# Mutating a minibinder against Cryptosporidium Rpb7

Target, the RNA polymerase Rpb7 N-terminal domain protein from Cryptosporidium: MYQIPWVVKESCVVTNEVAYHLIGKCIRSIGKLGMNKSEENSSSIQETVREMEKLSTEQLQNIRESFINKGEYDNECFELLRVKGTVQLLPNSIGNIEDSIKKYLCCFLFHYIAEFQGVWICFHKISTVNTYGYVPDCEPNGSFLVNIELKALVFKPKIGELLICRISHVSPSHVSGITYGILNVVIPMKSFKGDEYEFQKADSLAYETNTLVNKINKEKNLKVGSIIFVRIKKYNFSDSGDFISSISGQFESLID

Starting binder, 89 residues: GLFEEMQKAVDNNDAEEAVKILVKNAPKILKIQRKLLKQMRNLSPEQREQVLIILRFEDLVEDEGLKSDAYKKLSDDEKKDIKAVLDEF

Backbone model:
Amino acid sequence: MYQIPWVVKESCVVTNEVAYHLIGKCIRSIGKLGMNKSEENSSSIQETVREMEKLSTEQLQNIRESFINKGEYDNECFELLRVKGTVQLLPNSIGNIEDSIKKYLCCFLFHYIAEFQGVWICFHKISTVNTYGYVPDCEPNGSFLVNIELKALVFKPKIGELLICRISHVSPSHVSGITYGILNVVIPMKSFKGDEYEFQKADSLAYETNTLVNKINKEKNLKVGSIIFVRIKKYNFSDSGDFISSISGQFESLID
Amino acid sequence: GLFEEMQKAVDNNDAEEAVKILVKNAPKILKIQRKLLKQMRNLSPEQREQVLIILRFEDLVEDEGLKSDAYKKLSDDEKKDIKAVLDEF
């Protein structure tokens, strides 16, 4: 399908706290759509919803305070873009154009967008630039084009920046996690201090899952589902170079 | 101050008060929003808190305030002013 390129009109860097807020707002807006179960289950949006739903208000406040205390409040991983574009809609969209536009936009989320030079995380403030669509003569299915303007939150990770990450896998050689629902983070075991953490394989007696046991305080054990701060050390790009396939990171601390 | 009033309305989940604050202060809030957007790369700790207060305040207005009696009583011009603030960020 032909996609008319996105046009970036303005950009500004935003703080992590602002980005988390905008992500949460977008998730709530998308959650109101009448999307079928299959679309929700296979969507990167569902991963973002899970990550945000696991963070309580108190945890979000603690994350903000930790960024401020570390002097990281000027983190530059996120940009907010004002963007113009064109959406192709089917005739059955006429009943609810706004929801149809949102459903179409969800297809771009968590993908690298060349015009944005980053990963598209969420959208806000959708407006139509004109209220009339037009049908290209060569499209017999009756589809029509609508010009829109929106604000897009874009993730552009930088070396040395601090990210939150939910642990997805614990092994003797490394810990894996997911940041912002789509980027895989790999943390080598040497990043965890050996006098503080010890790997424990899952067994039926003590640990249901592979765990990094904190030798000093068992409340700081790390397992699948734990939320941690990770410092970006290296990007791993896809073979094509079109997107970041994973991030290599260094463990900073447990959140929670 | 204005931000203290906004934060108090958010803390109390008081959508009626949030709408009243917004109607009274829409031009001032919009000017503040535009200044903060221009400086987003170099916000002071105070300005970072101001942005978050505005975002939480706008969420309260959008989620509950637009359904309130306080909003429904407003003139078309006042509703337009509120929508301008909500659309800026």
């Amino acid at each position: 399908m032909y996609q008319i390129p996105w046009v970036v009109k303005e950009s500004c860097v935003v703080t992590n706290e602002v980005a988390y807020h905008l992500i949460g707002k977008c998730i709530r807006s998308i959650g109101k759509l009448g999307m079928n179960k299959s679309e929700e289950n296979s969507s990167s949006i569902q991963e973002t919803v899970r990550e945000m739903e696991k963070l309580s208000t108190e945890q979000l406040q603690n994350i903000r305070e930790s960024f401020i205390n570390k002097g990281e409040y000027d983190n530059e991983c996120f940009e907010l873009l004002r963007v113009k574009g064109t959406v192709q809609l089917l005739p059955n969209s006429i009943g609810n154009i706004e929801d149809s536009i949102k459903k179409y936009l969800c297809c771009f989320l968590f993908h690298y967008i060349a015009e944005f030079q980053g990963v598209w995380i969420c959208f806000h403030k959708i407006s139509t630039v004109n209220t009339y669509g037009y049908v290209p003569d060569c499209e017999p299915n009756g589809s029509f084009l609508v010009n829109i303007e929106l604000k897009a939150l874009v993730f552009k990770p930088k070396i040395g920046e601090l990210l939150i990450c939910r642990i997805s896998h614990v092994s003797p050689s490394h810990v894996s996690g997911i940041t912002y629902g789509i980027l895989n983070v790999v943390i080598p075991m040497k990043s965890f201090k050996g006098d503080e953490y010890e790997f424990q394989k899952a067994d039926s007696l003590a640990y249901e899952t592979n765990t990094l046991v904190n030798k000093i305080n068992k409340e700081k054990n790390l397992k699948v589902g734990s939320i941690i701060f990770v410092r970006i050390k290296k990007y791993n790009f896809s073979d094509s170079g079109d997107f970041i396939s994973s991030i290599s990171g260094q463990f900073e601390s447990l959140i929670d | 101050g204005l931000f203290e009033e906004m934060q108090k309305a958010v803390d109390n989940n008081d959508a009626e008060e949030a709408v009243k604050i917004l109607v009274k202060n829409a031009p001032k809030i919009l000017k503040i929003q535009r200044k903060l957007l221009k400086q987003m790369r170099n916000l002071s700790p105070e300005q970072r808190e101001q942005v978050l207060i505005i975002l939480r305040f706008e969420d309260l207005v959008e989620d509950e305030g637009l359904k309130s009696d306080a909003y429904k009583k407003l003139s078309d011009d006042e509703k337009k002013d509120i929508k301008a603030v909500l659309d800026e960020f």

The binder's helix 3 lay against a target helix carrying E17, V18, H21, K25 and R28. The binder loop just before it met target V13 and V14, while the binder's C-terminal end reached target K125 and K151. Every structure and binding effect here was computed, not measured. Each variant was compared with the baseline, meaning the best design up to that point.

## E49→D

E49→D made no real difference to predicted binding, so the baseline stayed. The mutation shortened an acidic side chain in helix 3, and neither version made steady contact with the target.

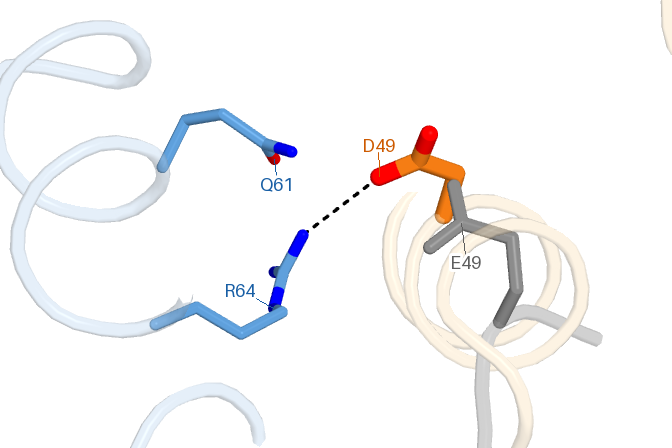
E49→D near target Q61 and R64, with the old side chain gray, the new one orange and target residues blue. Throughout, dashed lines are the polar contacts of just the one model drawn; only those that persist from model to model count as bonds in the text.

## D87→E

Here's what D87→E did: it left predicted affinity about the same. In helix 5, the aspartate only grazed target K125 and K151. The longer glutamate kept the charge and merely brushed K125.

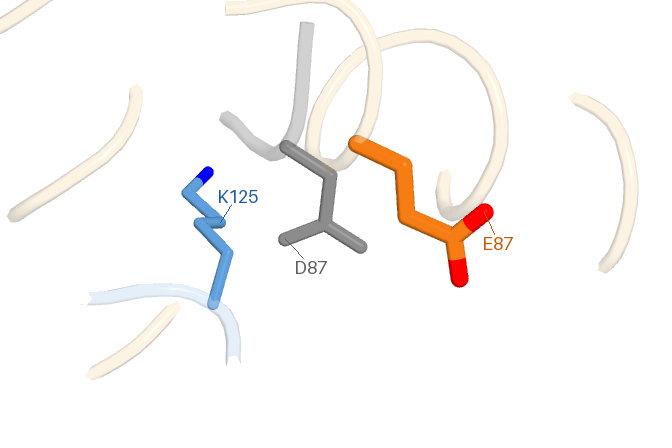
D87→E beside target K125.

## F89→S

Against the baseline, F89→S came out about equivalent in the prediction. The binder's last residue skimmed target L80, K125 and K151 as either phenylalanine or serine, suggesting that the ring contributed little. Binder M40 also lost its packing on target V13, at no evident cost.

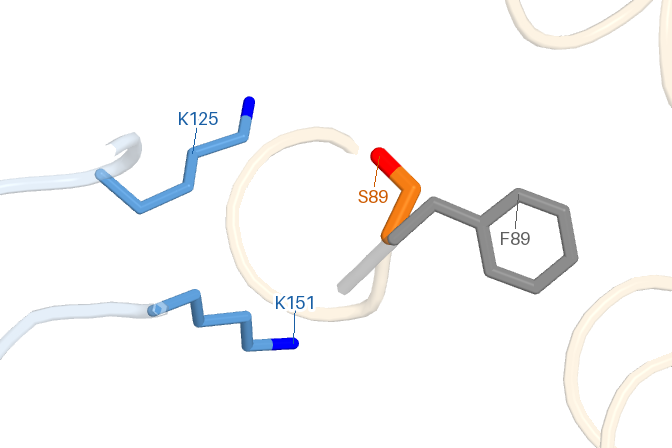
F89→S with target K125 and K151.

## R41→P

The model said R41→P strengthened the interface, and this variant became the baseline. In the loop before helix 3, arginine had rested on target V13, whereas proline sat against target E76. Neighboring binder M40 traded target V13 for V18. Proline restricts the backbone, so it may have held the loop in a shape better suited to this surface.

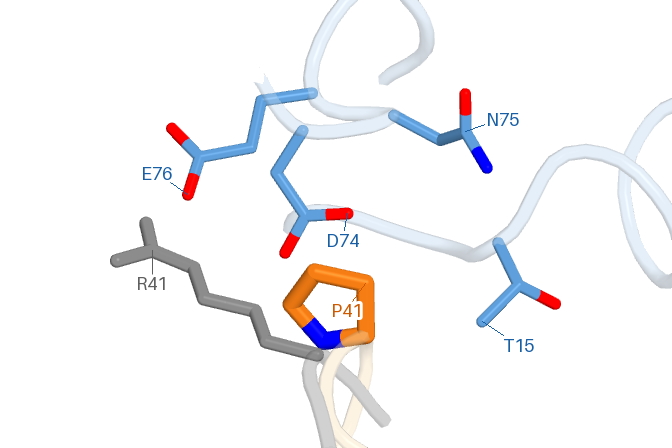
R41→P with target T15, D74, N75 and E76, the old binder overlaid on the new pose.

## R48→K

With R48→K, the binder was predicted to hold the target about as firmly, and arginine stayed. This helix 3 position swapped a salt bridge with target E17 for one with D74, plausibly an even trade. Binder D59 gained packing against target K25, and binder F89 a backbone hydrogen bond to target K151, without net benefit.

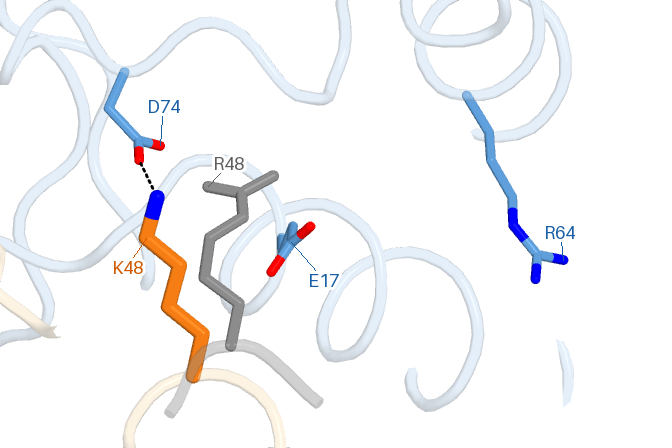
R48→K with target E17, R64 and D74.

## D59→W

D59→W made predicted binding far worse. From helix 3, the aspartate had hydrogen-bonded to target H21 and formed salt bridges with K25 and R28. The variant could not be placed reliably on the target, so its contacts are unknown. A bulky, neutral ring was probably a poor replacement for a small acid facing this basic patch.

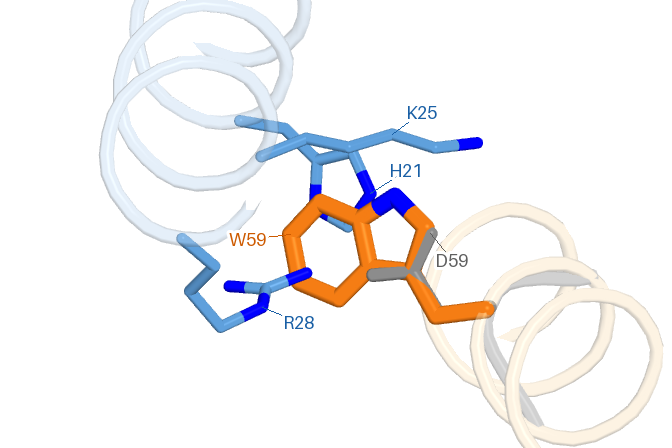
D59→W laid onto the earlier design's pose, with target H21, K25 and R28.

## L36→Y

As for L36→Y, it raised predicted affinity and joined P41 in the baseline. Neither leucine nor tyrosine at this helix 2 position touched the target steadily. Binder R48 gained packing against target T15, so the effect may have been indirect, but the contacts don't establish a cause.

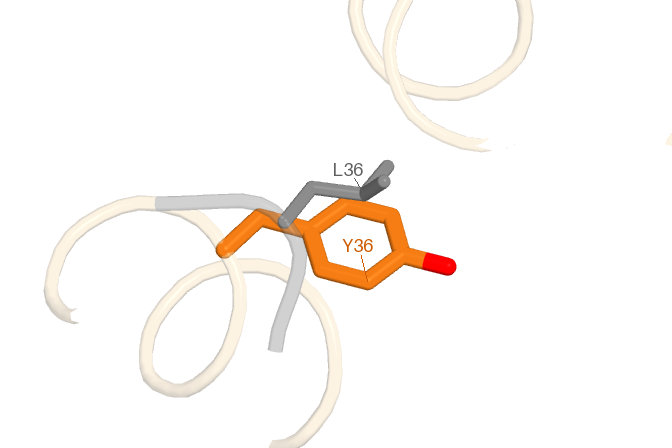
L36→Y, with no target residue near enough to draw.

## D59→K

Compared with the baseline, D59→K was computed to be far worse. Lysine gave up the aspartate's interactions with target H21, K25 and R28 and found no steady partner. The pose shifted: binder E62 and L86 left target K125, picking up R28 and K25 respectively, and binder L55 reached target E17. Together with the tryptophan result, this suggested that the patch favors a negative charge opposite it.

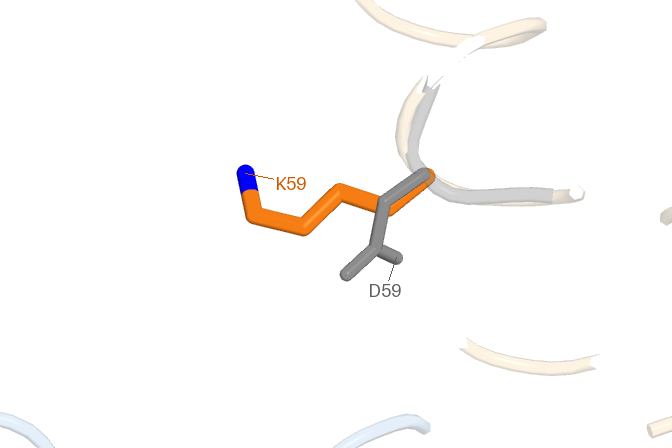
D59→K, the old binder overlaid on the new pose, with no target residue near enough to draw.

## M40→Y

According to the model, M40→Y greatly weakened the interface. The loop methionine had nestled against target V14 and T15. Tyrosine kept those contacts, added V13 and hydrogen-bonded to T15, including its backbone, so the contacts don't explain the loss. Perhaps flexible methionine fitted this surface more comfortably than a rigid ring.

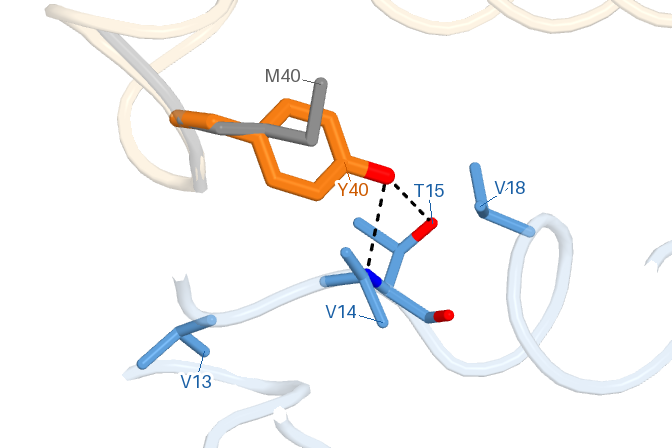
M40→Y with target V13, V14, T15 and V18.

## F89→R

With F89→R, the binder was expected to hold the target far less firmly. Where phenylalanine had made only glancing contact, arginine pressed against target K125 and put its positive charge near both K25 and K125. It made a backbone hydrogen bond to target K151, but binder E88 lost its own, and binder M40 came off target T15. Charge repulsion was a likely contributor.

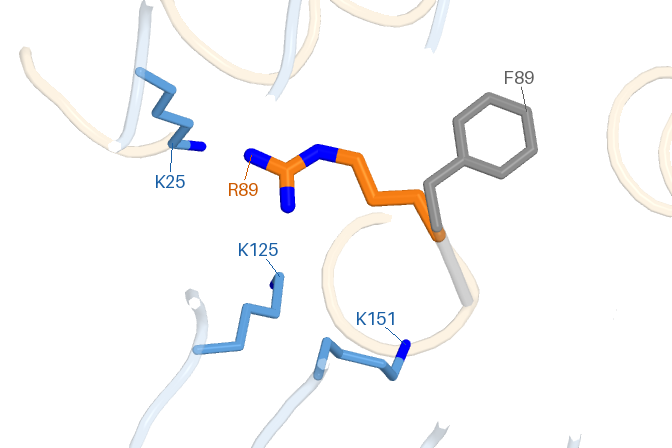
F89→R with target K25, K125 and K151.

## L86→R

L86→R made the design bind much the same in the prediction, and leucine stayed. The backbone hydrogen bond from this helix 5 position to target K125 gave way to a light touch, suggesting that the bond was dispensable.

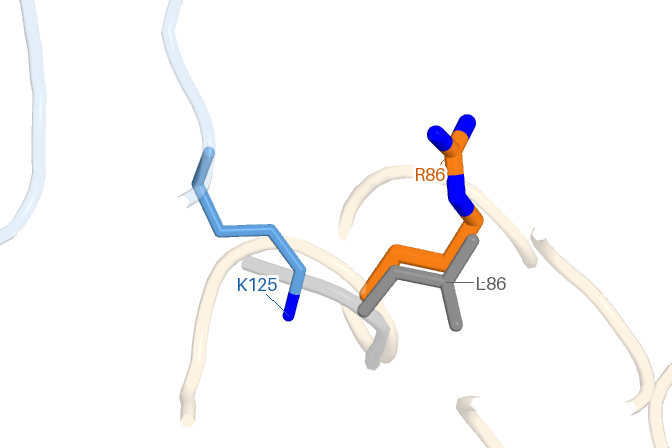
L86→R beside target K125.

## E88→V

Here's what E88→V did: it raised predicted affinity, and it was carried forward with Y36 and P41. Both residues at this helix 5 position made a backbone hydrogen bond to target K151, which needs no particular side chain. The unchanged contacts leave the gain unexplained.

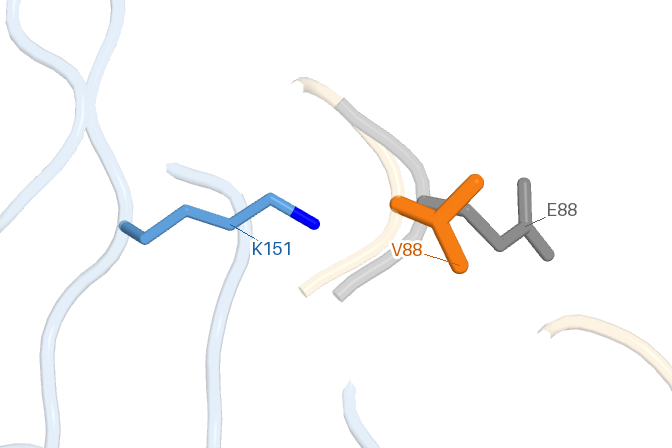
E88→V beside target K151.

## L55→I

Set against the baseline, L55→I was predicted to be far worse. Both isomers lay against target V18 and H21, but binder L52, a turn away in helix 3, lost its packing on target E17. Isoleucine branches closer to the backbone, which may have disturbed how the helix seated despite its similar hydrophobicity.

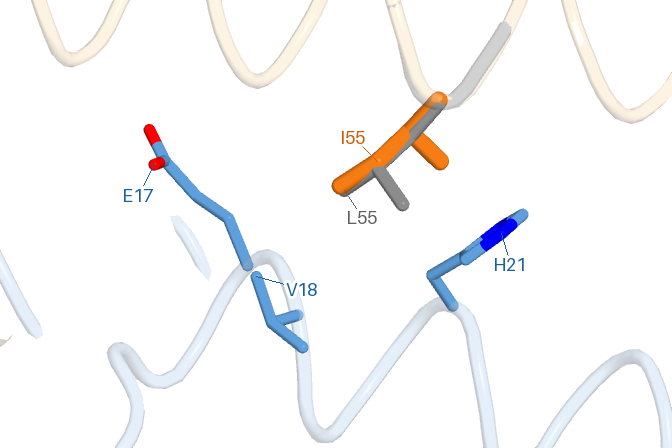
L55→I with target E17, V18 and H21, the old binder overlaid on the new pose.

## F89→D

The model said F89→D weakened the interface severely. In place of phenylalanine's light contacts, aspartate made a backbone hydrogen bond to target K151, while binder D87 and V88 lost theirs to that residue. An acid might seem a natural match for nearby lysines, but it apparently rearranged the binder's tail unfavorably.

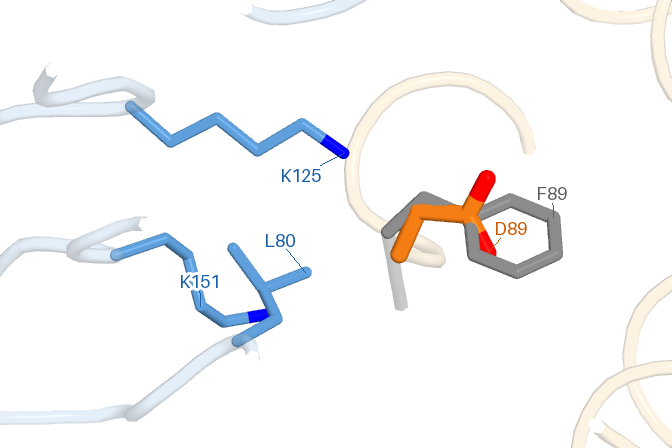
F89→D with target L80, K125 and K151.

## F89→L

With F89→L, the modelled binder held on about as firmly, and the baseline stood. Leucine brushed target L80, K125 and K151, as phenylalanine had. Across the residues tried here, staying uncharged seemed to matter more than size.

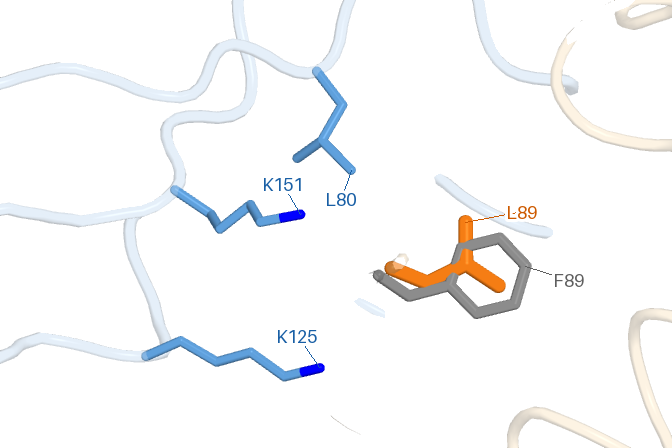
F89→L with target L80, K125 and K151.

## The best design and what the target wants

The best design carried L36→Y/R41→P/E88→V: GLFEEMQKAVDNNDAEEAVKILVKNAPKILKIQRKYLKQMPNLSPEQREQVLIILRFEDLVEDEGLKSDAYKKLSDDEKKDIKAVLDVF

It was predicted to bind far better than the starting binder, and its interface was modelled with confidence.

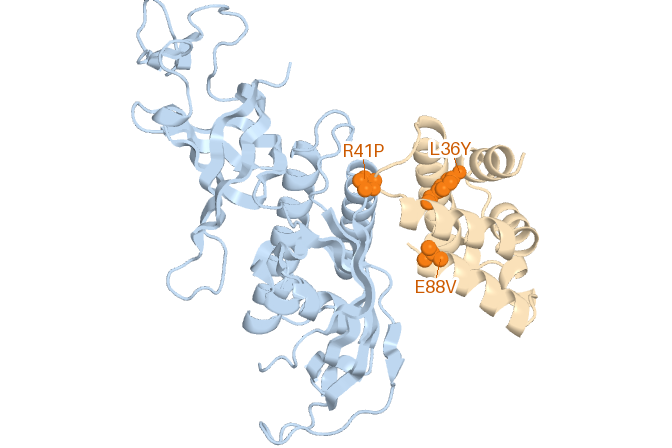
The final complex, with the target pale blue, the binder pale orange and side chains that differ from the start as orange spheres.

The predictions favor a binder whose helix 3 pairs acidic side chains with closely fitted leucines. Aspartate at 59 faces target H21, K25 and R28, and leucine at 55 covers target V18 and H21. Binder E62 bridges to target K25 and K125, and binder L52 rests on target E17, though neither was mutated. Binder position 48 accepts arginine or lysine, each finding an acidic partner.

Before that helix, the predictions favor methionine at 40 against target V14, T15 and V18, proline at 41 against target V13 and E76, and tyrosine at 36 despite its lack of steady contact. The binder's tail holds target K125 and K151 through its backbone, with binder D87 also bridging to target R82. There, valine is preferred to glutamate at 88, and an uncharged residue suits 89.

The changes to avoid, by these predictions, are tryptophan or lysine at 59, isoleucine at 55, tyrosine at 40, and a charge of either sign at 89.